# Stepwise changes to a nanobody against a UspA domain protein

The target, a UspA domain-containing protein from Bacteria candidate phyla: MFQKILIANDGSDCAFKALRAAVKLARRSGAELHQLSVEEHLPHYAATVGEVIEKQLEDQRYFEKVAEESKQIAADESVRLTCHILPGHEVETVVRFAEENHFDLLVIGHKGHSKIWPFHMGSTASKIADHVKCSLLIVQ

The starting binder, a nanobody (VHH): QVQLQESGGGLVQAGGSLRLSCAVSGISFRYSQMYWYRQAPGKQRELVAIIDVIGDKVYADSAKGRFTISRDNTKNTVYLQMDNLKPEDTAVYYCNARLNLKNYWGQGTQVTVSS

Folding the sequences together gives this model.
């Protein structure tokens, strides 16, 4: 059975649905449960300090709320959740983090979105499936 | 316990070059997004360059074509190669790391470009 579970959470409804499934799996199995959120900090369109700071403040408010809600969901099921918020490209960051930290299960929603930069839902999940080395659970 | 330590600043004549280094400890460097900023006397701190965790780079207009940001994850170090320096590049240069929604700053290194 899985012993170290990673749930990718971009704050979408689908991602929180996936989190609830991952929490139940961890509760039943006793697995270590981690959550990863990816903040995109590379401004494709902006290079001023003010624009970088505004983006960082917006991301901070957003992902702090995601992490707070996620921890409450896990705590309601008596599951310890470790949250990670990493800058980078979403697919590459998720795949690399899962491999480098030896997760044996990655849990994702079938759709997701960033409040700031929308992603094509099927493309993101498909690219993760093509590159991830561990078991993958897609929650619909 | 997090430390960012810049080095490589100094005095150089216009048209010259300098390479700044920033050694990072106490956080996971390979997951950190890295920035160079600068602050000239009487001016606000401004972005110079960004390098993300996979090596993609963004430059301020004032730095494009003259400055190159790079990183070495085996040495936990980010670099700024500055070529064709001008007097207006005179500033304190700051290294910045972002990880887990936090920003960590170095103390800065002075770059002075004489005309």
């Amino acid at each position: 059975m899985f012993q170290k579970i990673l749930i990718a959470n971009d704050g979408s409804d689908c991602a929180f649905k996936a989190l609830r499934a991952a929490v139940k799996l961890a509760r039943r199995s006793g697995a270590e449960l981690h959550q990863l959120s990816v903040e995109e900090h590379l401004p494709h369109y902006a290079a001023t300090v003010g624009e970088v700071i505004e983006k960082q403040l917006e991301d901070q408010r957003y992902f702090e709320k995601v992490a707070e809600e996620s921890k409450q969901i896990a705590a309601d099921e008596s599951v310890r959740l470790t949250c990670h918020i990493l800058p980078g490209h979403e697919v590459e960051t998720v795949v690399r983090f899962a491999e480098e930290n030896h997760f044996d299960l990655l849990v994702i929603g079938h759709k997701g979105h960033s409040k700031i930069w929308p992603f094509h839902m099927g493309s993101t999940a498909s690219k993760i499936a093509d590159h991830v080395k561990c078991s993958l659970l897609i929650v619909q | 316990q997090v430390q960012l330590q810049e080095s490589g600043g100094g005095l150089v004549q216009a048209g010259g070059s300098l390479r700044l280094s920033c050694a990072v400890s106490g956080i996971s460097f390979r997951y950190s997004q890295m920035y160079w900023y600068r602050q000239a006397p009487g001016k606000q701190r401004e972005l110079v360059a960004i390098i993300d965790v996979i090596g993609d780079k963004v430059y301020a207009d004032s730095a494009k074509g003259r400055f190159t940001i790079s990183r070495d994850n085996t040495k936990n170090t980010v670099y700024l190669q500055m070529d064709n320096l001008k007097p207006e590049d005179t500033a304190v240069y700051y290294c910045n790391a972002r990880l887990n929604l936090k920003n960590y700053w170095g103390q800065g290194t002075q770059v002075t470009v004489s005309s």

Residues are numbered sequentially along each chain, without an antibody numbering scheme. The site on the target combined strand residues, including Glu39 and His84 to Pro87, with loops around His41 and His89 and helical stretches spanning Val49 to Glu64 and Glu92 to Glu100. Each step altered the working design, meaning the best one so far. All structures and outcomes here were computed, and none was confirmed by experiment.

## Step 1: Arg30Leu + Tyr31Arg + Arg98Lys

Where Arg30Leu + Tyr31Arg + Arg98Lys was made, predicted affinity dropped steeply. In the binder's CDR1, Arg30 had formed a salt bridge with target Glu100, and Tyr31 had rested against target Leu86, Arg96 and Phe97. In CDR3, Arg98 had paired with target Glu39. The variant had no reliable modelled placement, and with these interactions disturbed together, no single replacement could be blamed.

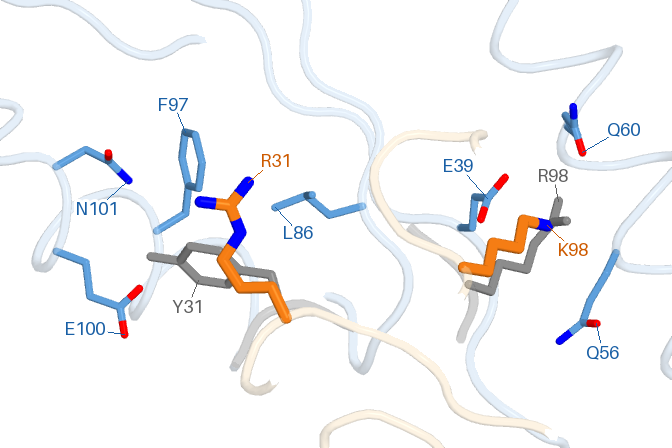
Tyr31Arg and Arg98Lys near target Glu39, Gln56, Leu86, Phe97 and Glu100, with old side chains gray, new ones orange and target residues blue. Here and below, any dashes link polar atoms that lie close in one sampled model; the text goes by what most predictions agree on, which may be fewer bonds.

## Step 2: Ile50Arg + Tyr59Ile + Leu101Phe

The Ile50Arg + Tyr59Ile + Leu101Phe variant had lower predicted affinity than the working design. Binder Ile50, in CDR2, had touched target Leu42 and Val52, while Tyr59 had no consistent partner. Binder Leu101, in CDR3, had lain against target Gln60, Phe63, Glu64 and Ile85. A charge among nonpolar neighbours may have been costly, but the new complex was too uncertain to tell.

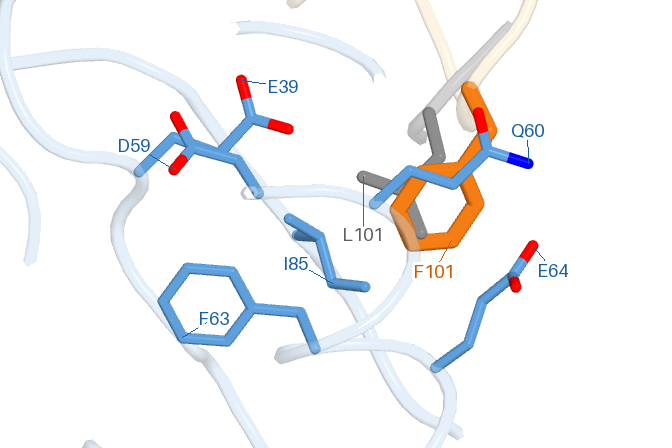
Leu101Phe beside target Gln60, Phe63, Glu64 and Ile85.

## Step 3: Arg98Pro

Carrying Arg98Pro, the binder was expected to attach far less firmly. Besides its salt bridge to target Glu39, the arginine had lain along target Gln56 and hydrogen-bonded to its backbone. Proline is short, constrains the loop and donates no hydrogen bond, which could explain why no dependable arrangement emerged.

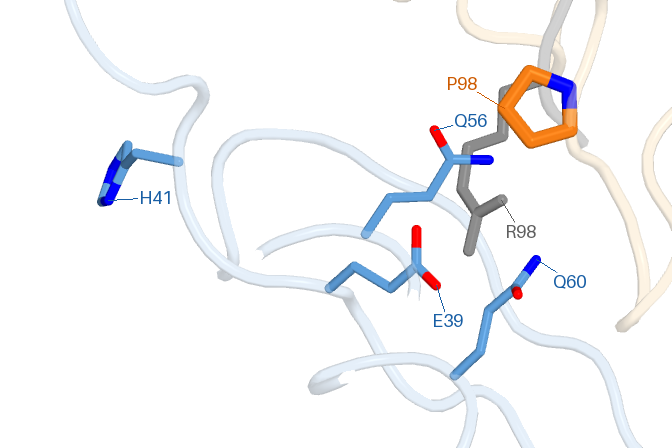
Arg98Pro with target Glu39, His41, Gln56 and Gln60.

## Step 4: Asn100Trp

With Asn100Trp in place, the binder underperformed the working design in the prediction. This CDR3 asparagine had hydrogen-bonded to the backbone of target Ile85, partly through its own backbone. Tryptophan instead leaned on target His84, Ile85 and Leu86, and binder Tyr31 lost its packing against target Arg96. The added surface apparently did not repay those losses.

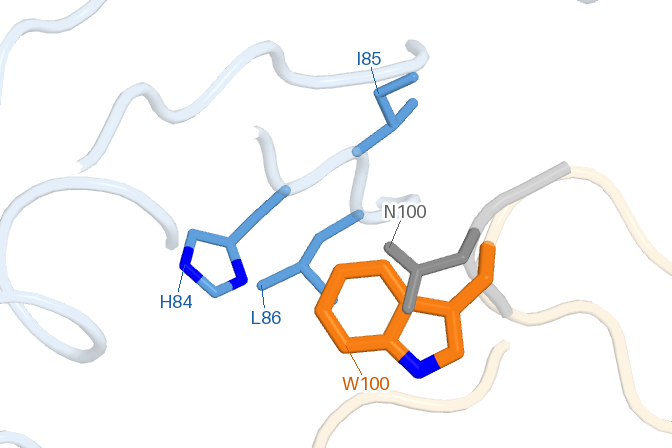
Asn100Trp next to target His84, Ile85 and Leu86.

## Step 5: Arg98Phe

For Arg98Phe, the computation gave much weaker binding. The complex could not be modelled with confidence. Phenylalanine offers bulk that might cover target Gln56, but it has no polar group to replace arginine's bond to target Glu39, suggesting that bulk alone was insufficient.

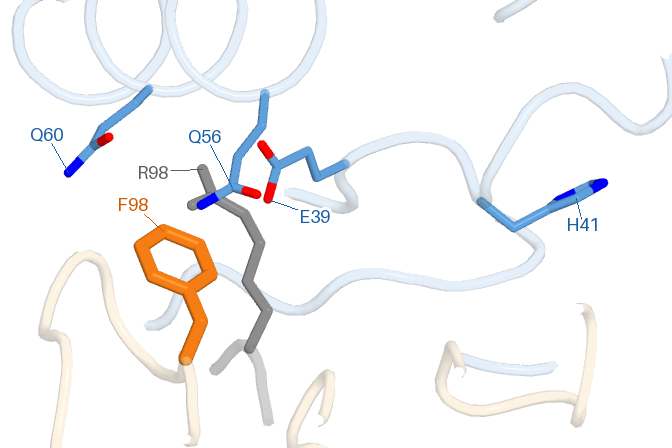
Arg98Phe among target Glu39, His41, Gln56 and Gln60.

## Step 6: Arg98Asn

With Arg98Asn introduced, predicted affinity fell sharply. Again there was no trustworthy structure. Asparagine can donate hydrogen bonds, but it was probably too short to reach target Glu39 and cover Gln56 as arginine had.

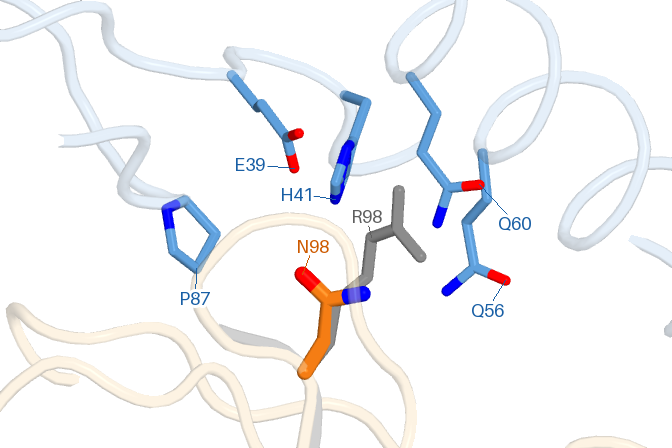
Arg98Asn with target Glu39, His41, Gln56, Gln60 and Pro87.

## Step 7: Asn100Ile

Where Asn100Ile was made, modelled affinity declined greatly. Isoleucine has no side-chain group that could bond to the backbone of target Ile85, and its branching close to the main chain may have hindered the loop's approach. Without a settled structure, that remained conjecture.

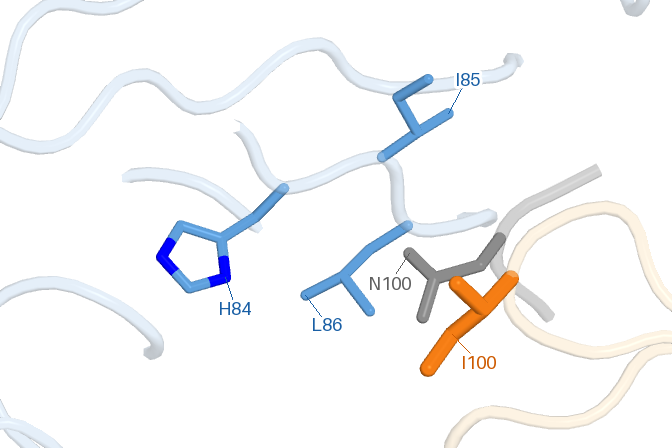
Asn100Ile alongside target His84, Ile85 and Leu86.

## Step 8: Tyr31Leu

The Tyr31Leu variant's affinity appeared lower than the working design's in the prediction. The tyrosine had covered target Leu86, Arg96 and Phe97 and hydrogen-bonded to target Glu100 and Asn101. No new contacts could be assigned, but smaller, nonaromatic leucine plausibly filled this patch less well than a flat ring.

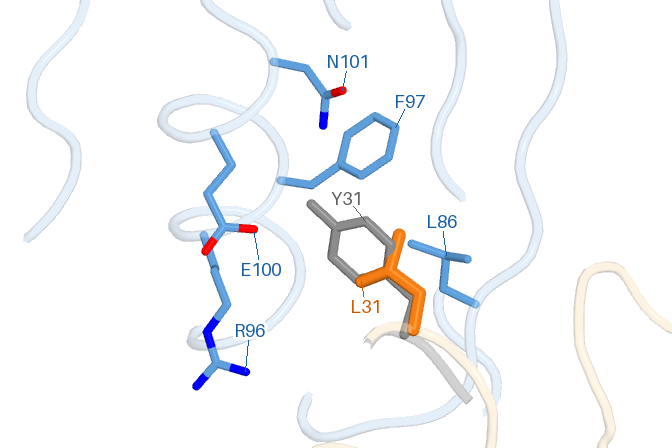
Tyr31Leu facing target Leu86, Arg96, Phe97, Glu100 and Asn101.

## Step 9: Tyr35Gln + Val58Leu + Arg98Gln

Carrying Tyr35Gln + Val58Leu + Arg98Gln, the binder was predicted to hold the target much less firmly. Binder Tyr35, in CDR1, had hydrogen-bonded to target Gln56, and Val58, in CDR2, had touched target Leu42. The variant found no convincing placement. Given the earlier results, losing binder Arg98 could have been enough, so little was learned about the other positions.

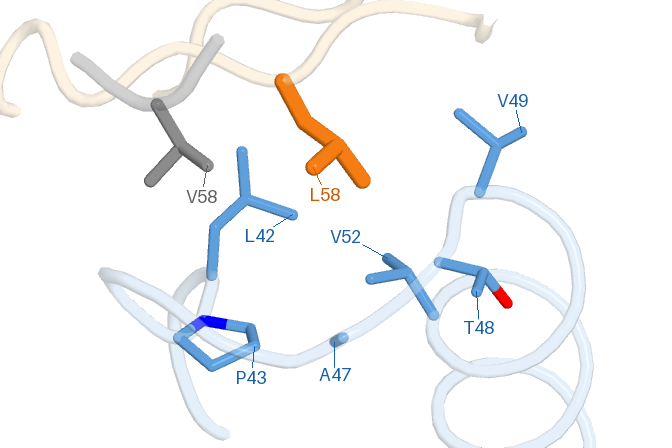
Val58Leu near target Leu42, Thr48, Val49 and Val52.

## Step 10: Tyr35Trp + Arg98Ile + Asn103Phe

With Tyr35Trp + Arg98Ile + Asn103Phe in place, the binder fell far short of the working design in predicted binding. All the replaced residues had met target Gln56, although Asn103, in CDR3, only grazed it. Isoleucine also left nothing to bond with target Glu39. The resulting model was too doubtful to separate these effects.

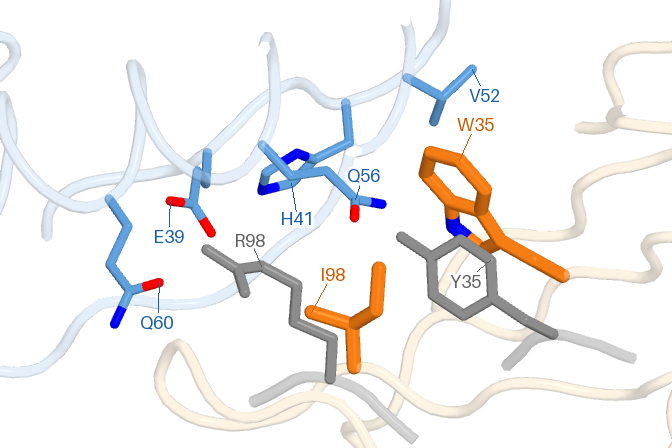
Arg98Ile and Tyr35Trp around target Glu39, Val52, Gln56 and Gln60.

## Step 11: Arg98Tyr

For Arg98Tyr, the computation gave tighter binding, and this variant became the working design. Tyrosine exchanged the salt bridge for a hydrogen bond to target Glu39 and packed against target Glu39, Gln56 and Gln60. Elsewhere, binder Ile50 gained contact with target Val49, and the backbone of binder Leu101 bonded to target Gln60.

Phenylalanine, from step 5, differs from tyrosine only by lacking the hydroxyl. The comparison suggested that this position needed a hydrogen-bond donor on a long side chain, and that positive charge was dispensable.

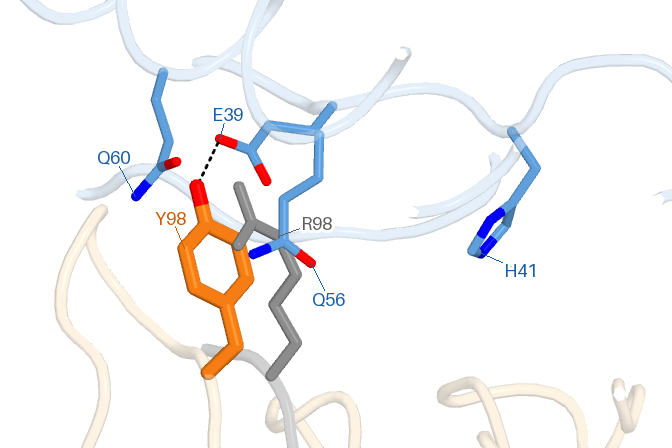
Arg98Tyr with target Glu39, His41, Gln56 and Gln60.

## Step 12: Leu99Ile

With Leu99Ile introduced, predicted affinity rose, and the replacement was kept. Both side chains at this CDR3 position rested on target Leu86, so the local contacts did not explain the gain. A close approach between the like charges of binder Arg30 and target Arg96 disappeared, which may have helped.

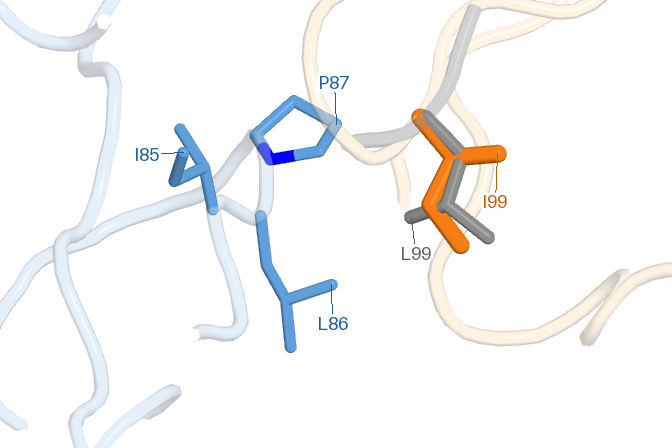
Leu99Ile beside target Ile85, Leu86 and Pro87.

## Step 13: Tyr31Phe + Val53Thr + Val58Lys

Where Tyr31Phe + Val53Thr + Val58Lys was made, predicted affinity dropped a long way. Binder Phe31 kept the ring contacts and added target Thr93, but lost the hydrogen bond to target Glu100. In CDR2, Thr53 only brushed target Pro87, on which valine had packed. Binder Val58 had sat against target Leu42, Thr48 and Val49, whereas lysine merely skimmed the nearby loop. Binder Arg30 also moved back toward target Arg96. Lost nonpolar packing was a plausible cause, though no replacement was isolated.

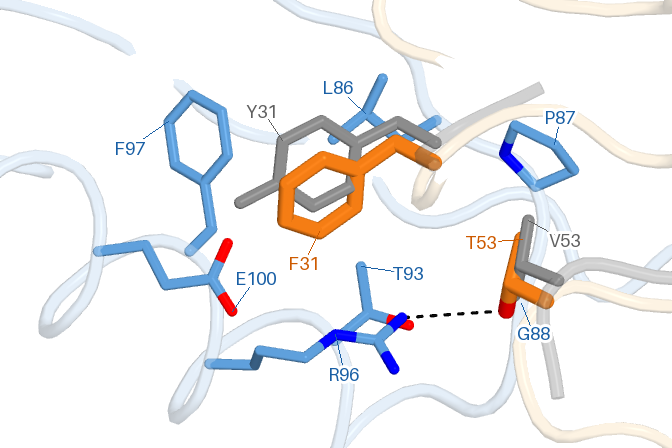
Tyr31Phe and Val53Thr near target Leu86, Pro87, Thr93, Arg96 and Phe97.

## Step 14: Tyr98Asn

The Tyr98Asn variant had far lower predicted affinity than the working design. Tyrosine had bonded to target Glu39 while touching target His41, Gln56 and Gln60. As in step 6, asparagine yielded no credible complex, supporting the inference that polarity without reach was inadequate.

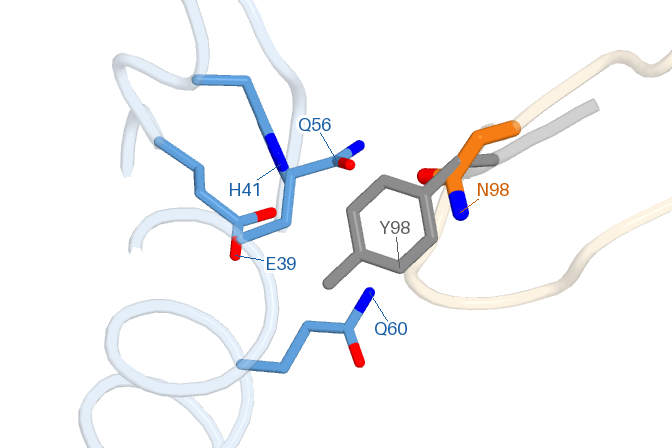
Tyr98Asn among target Glu39, His41, Gln56 and Gln60.

## Step 15: Tyr31Pro + Asp56Glu + Tyr59Val

Carrying Tyr31Pro + Asp56Glu + Tyr59Val, the binder was expected to attach less firmly. Proline kept none of the tyrosine's hold on target Leu86, Arg96 and Phe97. In CDR2, Glu56 stayed as marginal as aspartate had been, and Val59 lost a faint contact with target Val49. The binder shifted, bringing framework Tyr37 and Arg45 to target Val49 while its Arg30 lost the salt bridge and its Gln33 left target His41 and Pro87. Removing the ring at position 31 seemed the likeliest cause, in line with step 8.

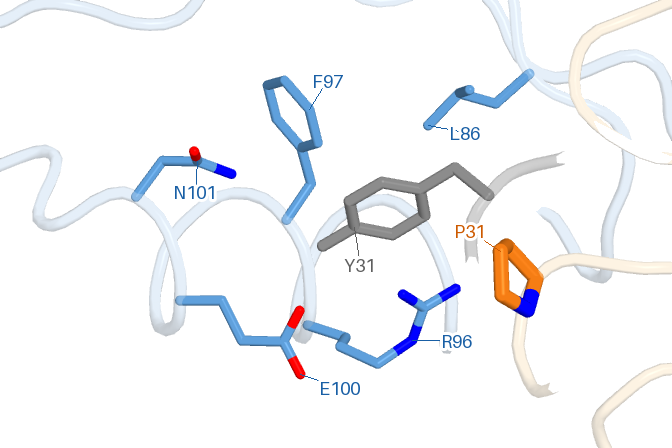
Tyr31Pro opposite target Leu86, Arg96, Phe97 and Glu100.

## Step 16: Tyr31Phe + Val53Thr + Asn100Tyr

With Tyr31Phe + Val53Thr + Asn100Tyr in place, the binder outperformed the working design in the prediction and succeeded it. Binder Phe31 spread across target Leu86, Thr93, Arg96, Phe97 and Glu100, while Thr53 made only light contact around target Pro87. Binder Tyr100 gave up the bonds to target Ile85 and lay on target Leu86. Binder Ile54 and Tyr98 gained packing on target Glu92 and Pro87, respectively.

Step 13 had shared the first two replacements, so the difference lay in keeping Val58, adding Tyr100, or both. The contacts did not show why tyrosine was accommodated at position 100 when tryptophan alone had fared worse.

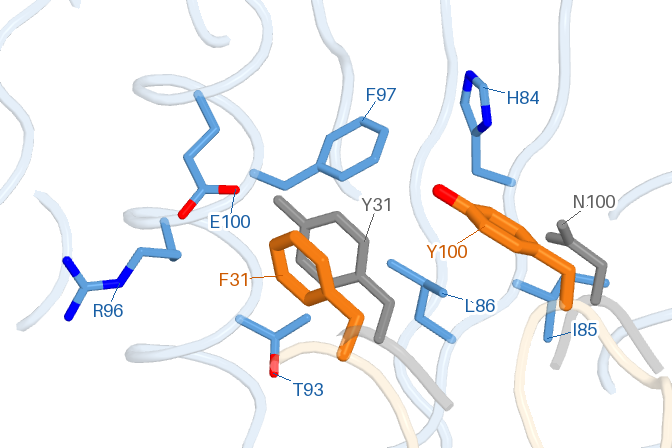
Tyr31Phe and Asn100Tyr around target Ile85, Leu86, Thr93, Arg96 and Phe97.

## Step 17: Phe31Tyr + Val58Lys + Leu101Phe

For Phe31Tyr + Val58Lys + Leu101Phe, the computation gave much weaker binding. Binder Tyr31 regained its bond to target Glu100 but lost packing on target Thr93 and Arg96. Lysine abandoned valine's contacts with target Leu42, Thr48, Val49 and Val52 and bonded to the backbone of target Pro43 and His44. Binder Phe101 reached target Glu39, Asp59 and Phe63 but left Glu64. The whole binder moved, separating its framework Leu47 from target Val49 and Ile53. Val58Lys had now appeared in two large declines, making it a suspect, though it was never tested alone.

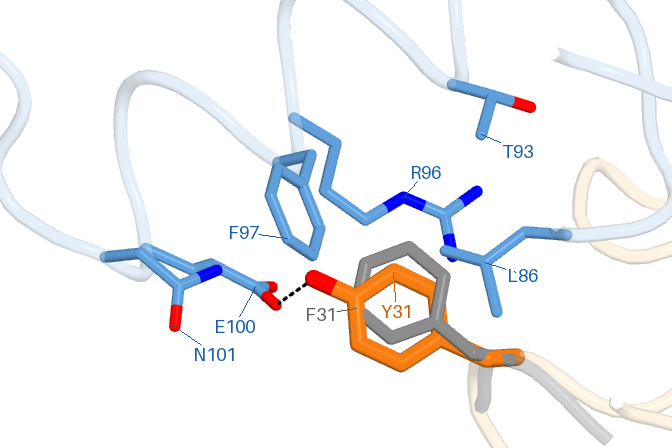
Phe31Tyr with target Leu86, Thr93, Arg96, Phe97 and Glu100.

## Step 18: Gln33Val + Tyr100Asn + Leu101Gly

With Gln33Val + Tyr100Asn + Leu101Gly introduced, predicted affinity fell markedly. In CDR1, valine still touched target Pro87 but lost glutamine's hydrogen bond to target His41. Binder Asn100 left target Leu86 and recovered its bonds to target Ile85. Glycine shed leucine's packing against target Gln60, Glu64 and Ile85, leaving only a backbone bond to Gln60. The restored hydrogen bonds apparently could not offset the combined losses.

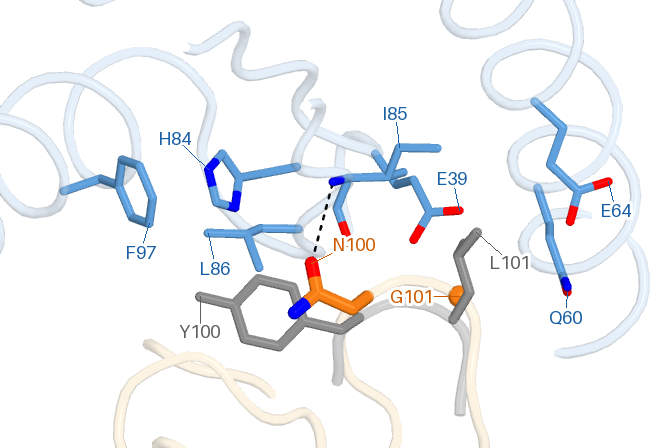
Tyr100Asn and Leu101Gly near target Gln60, Glu64, Ile85 and Leu86.

## The final design

The best design came from step 16 and carried Tyr31Phe + Val53Thr + Arg98Tyr + Leu99Ile + Asn100Tyr. It had a confidently modelled interface and was predicted to bind far better than the starting nanobody.

Its sequence: QVQLQESGGGLVQAGGSLRLSCAVSGISFRFSQMYWYRQAPGKQRELVAIIDTIGDKVYADSAKGRFTISRDNTKNTVYLQMDNLKPEDTAVYYCNAYIYLKNYWGQGTQVTVSS

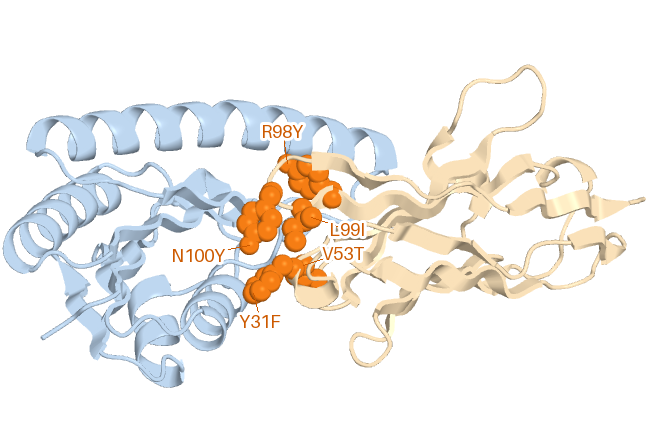
The whole final complex, with the target pale blue, the binder pale orange and side chains that differ from the start as orange spheres.

## What this target wants from a binder

The predictions most clearly favored a long hydrogen-bond donor at binder position 98, able to reach target Glu39 while covering Gln56. Tyrosine did best, followed by arginine. They also favored an aromatic ring at binder position 31, over target Leu86, Arg96 and Phe97, and isoleucine over leucine at binder position 99. Binder Tyr100 added packing on target Leu86, though it was favored only in combination with Phe31 and Thr53.

With less direct evidence, the predictions favored keeping the binder's nonpolar Leu47, Ile50 and Val58 against the surface around target Leu42, Val49 and Val52, and its Leu101 against target Gln60, Glu64 and Ile85. The best design also retained polar links from binder Arg30, Gln33 and Tyr35 to target Glu100, His41 and Gln56, respectively.

On the binder, the predictions argued against short or wholly nonpolar side chains at 98, losing the ring at 31, isoleucine or tryptophan at 100 and, more tentatively, positive charges at 50 or 58.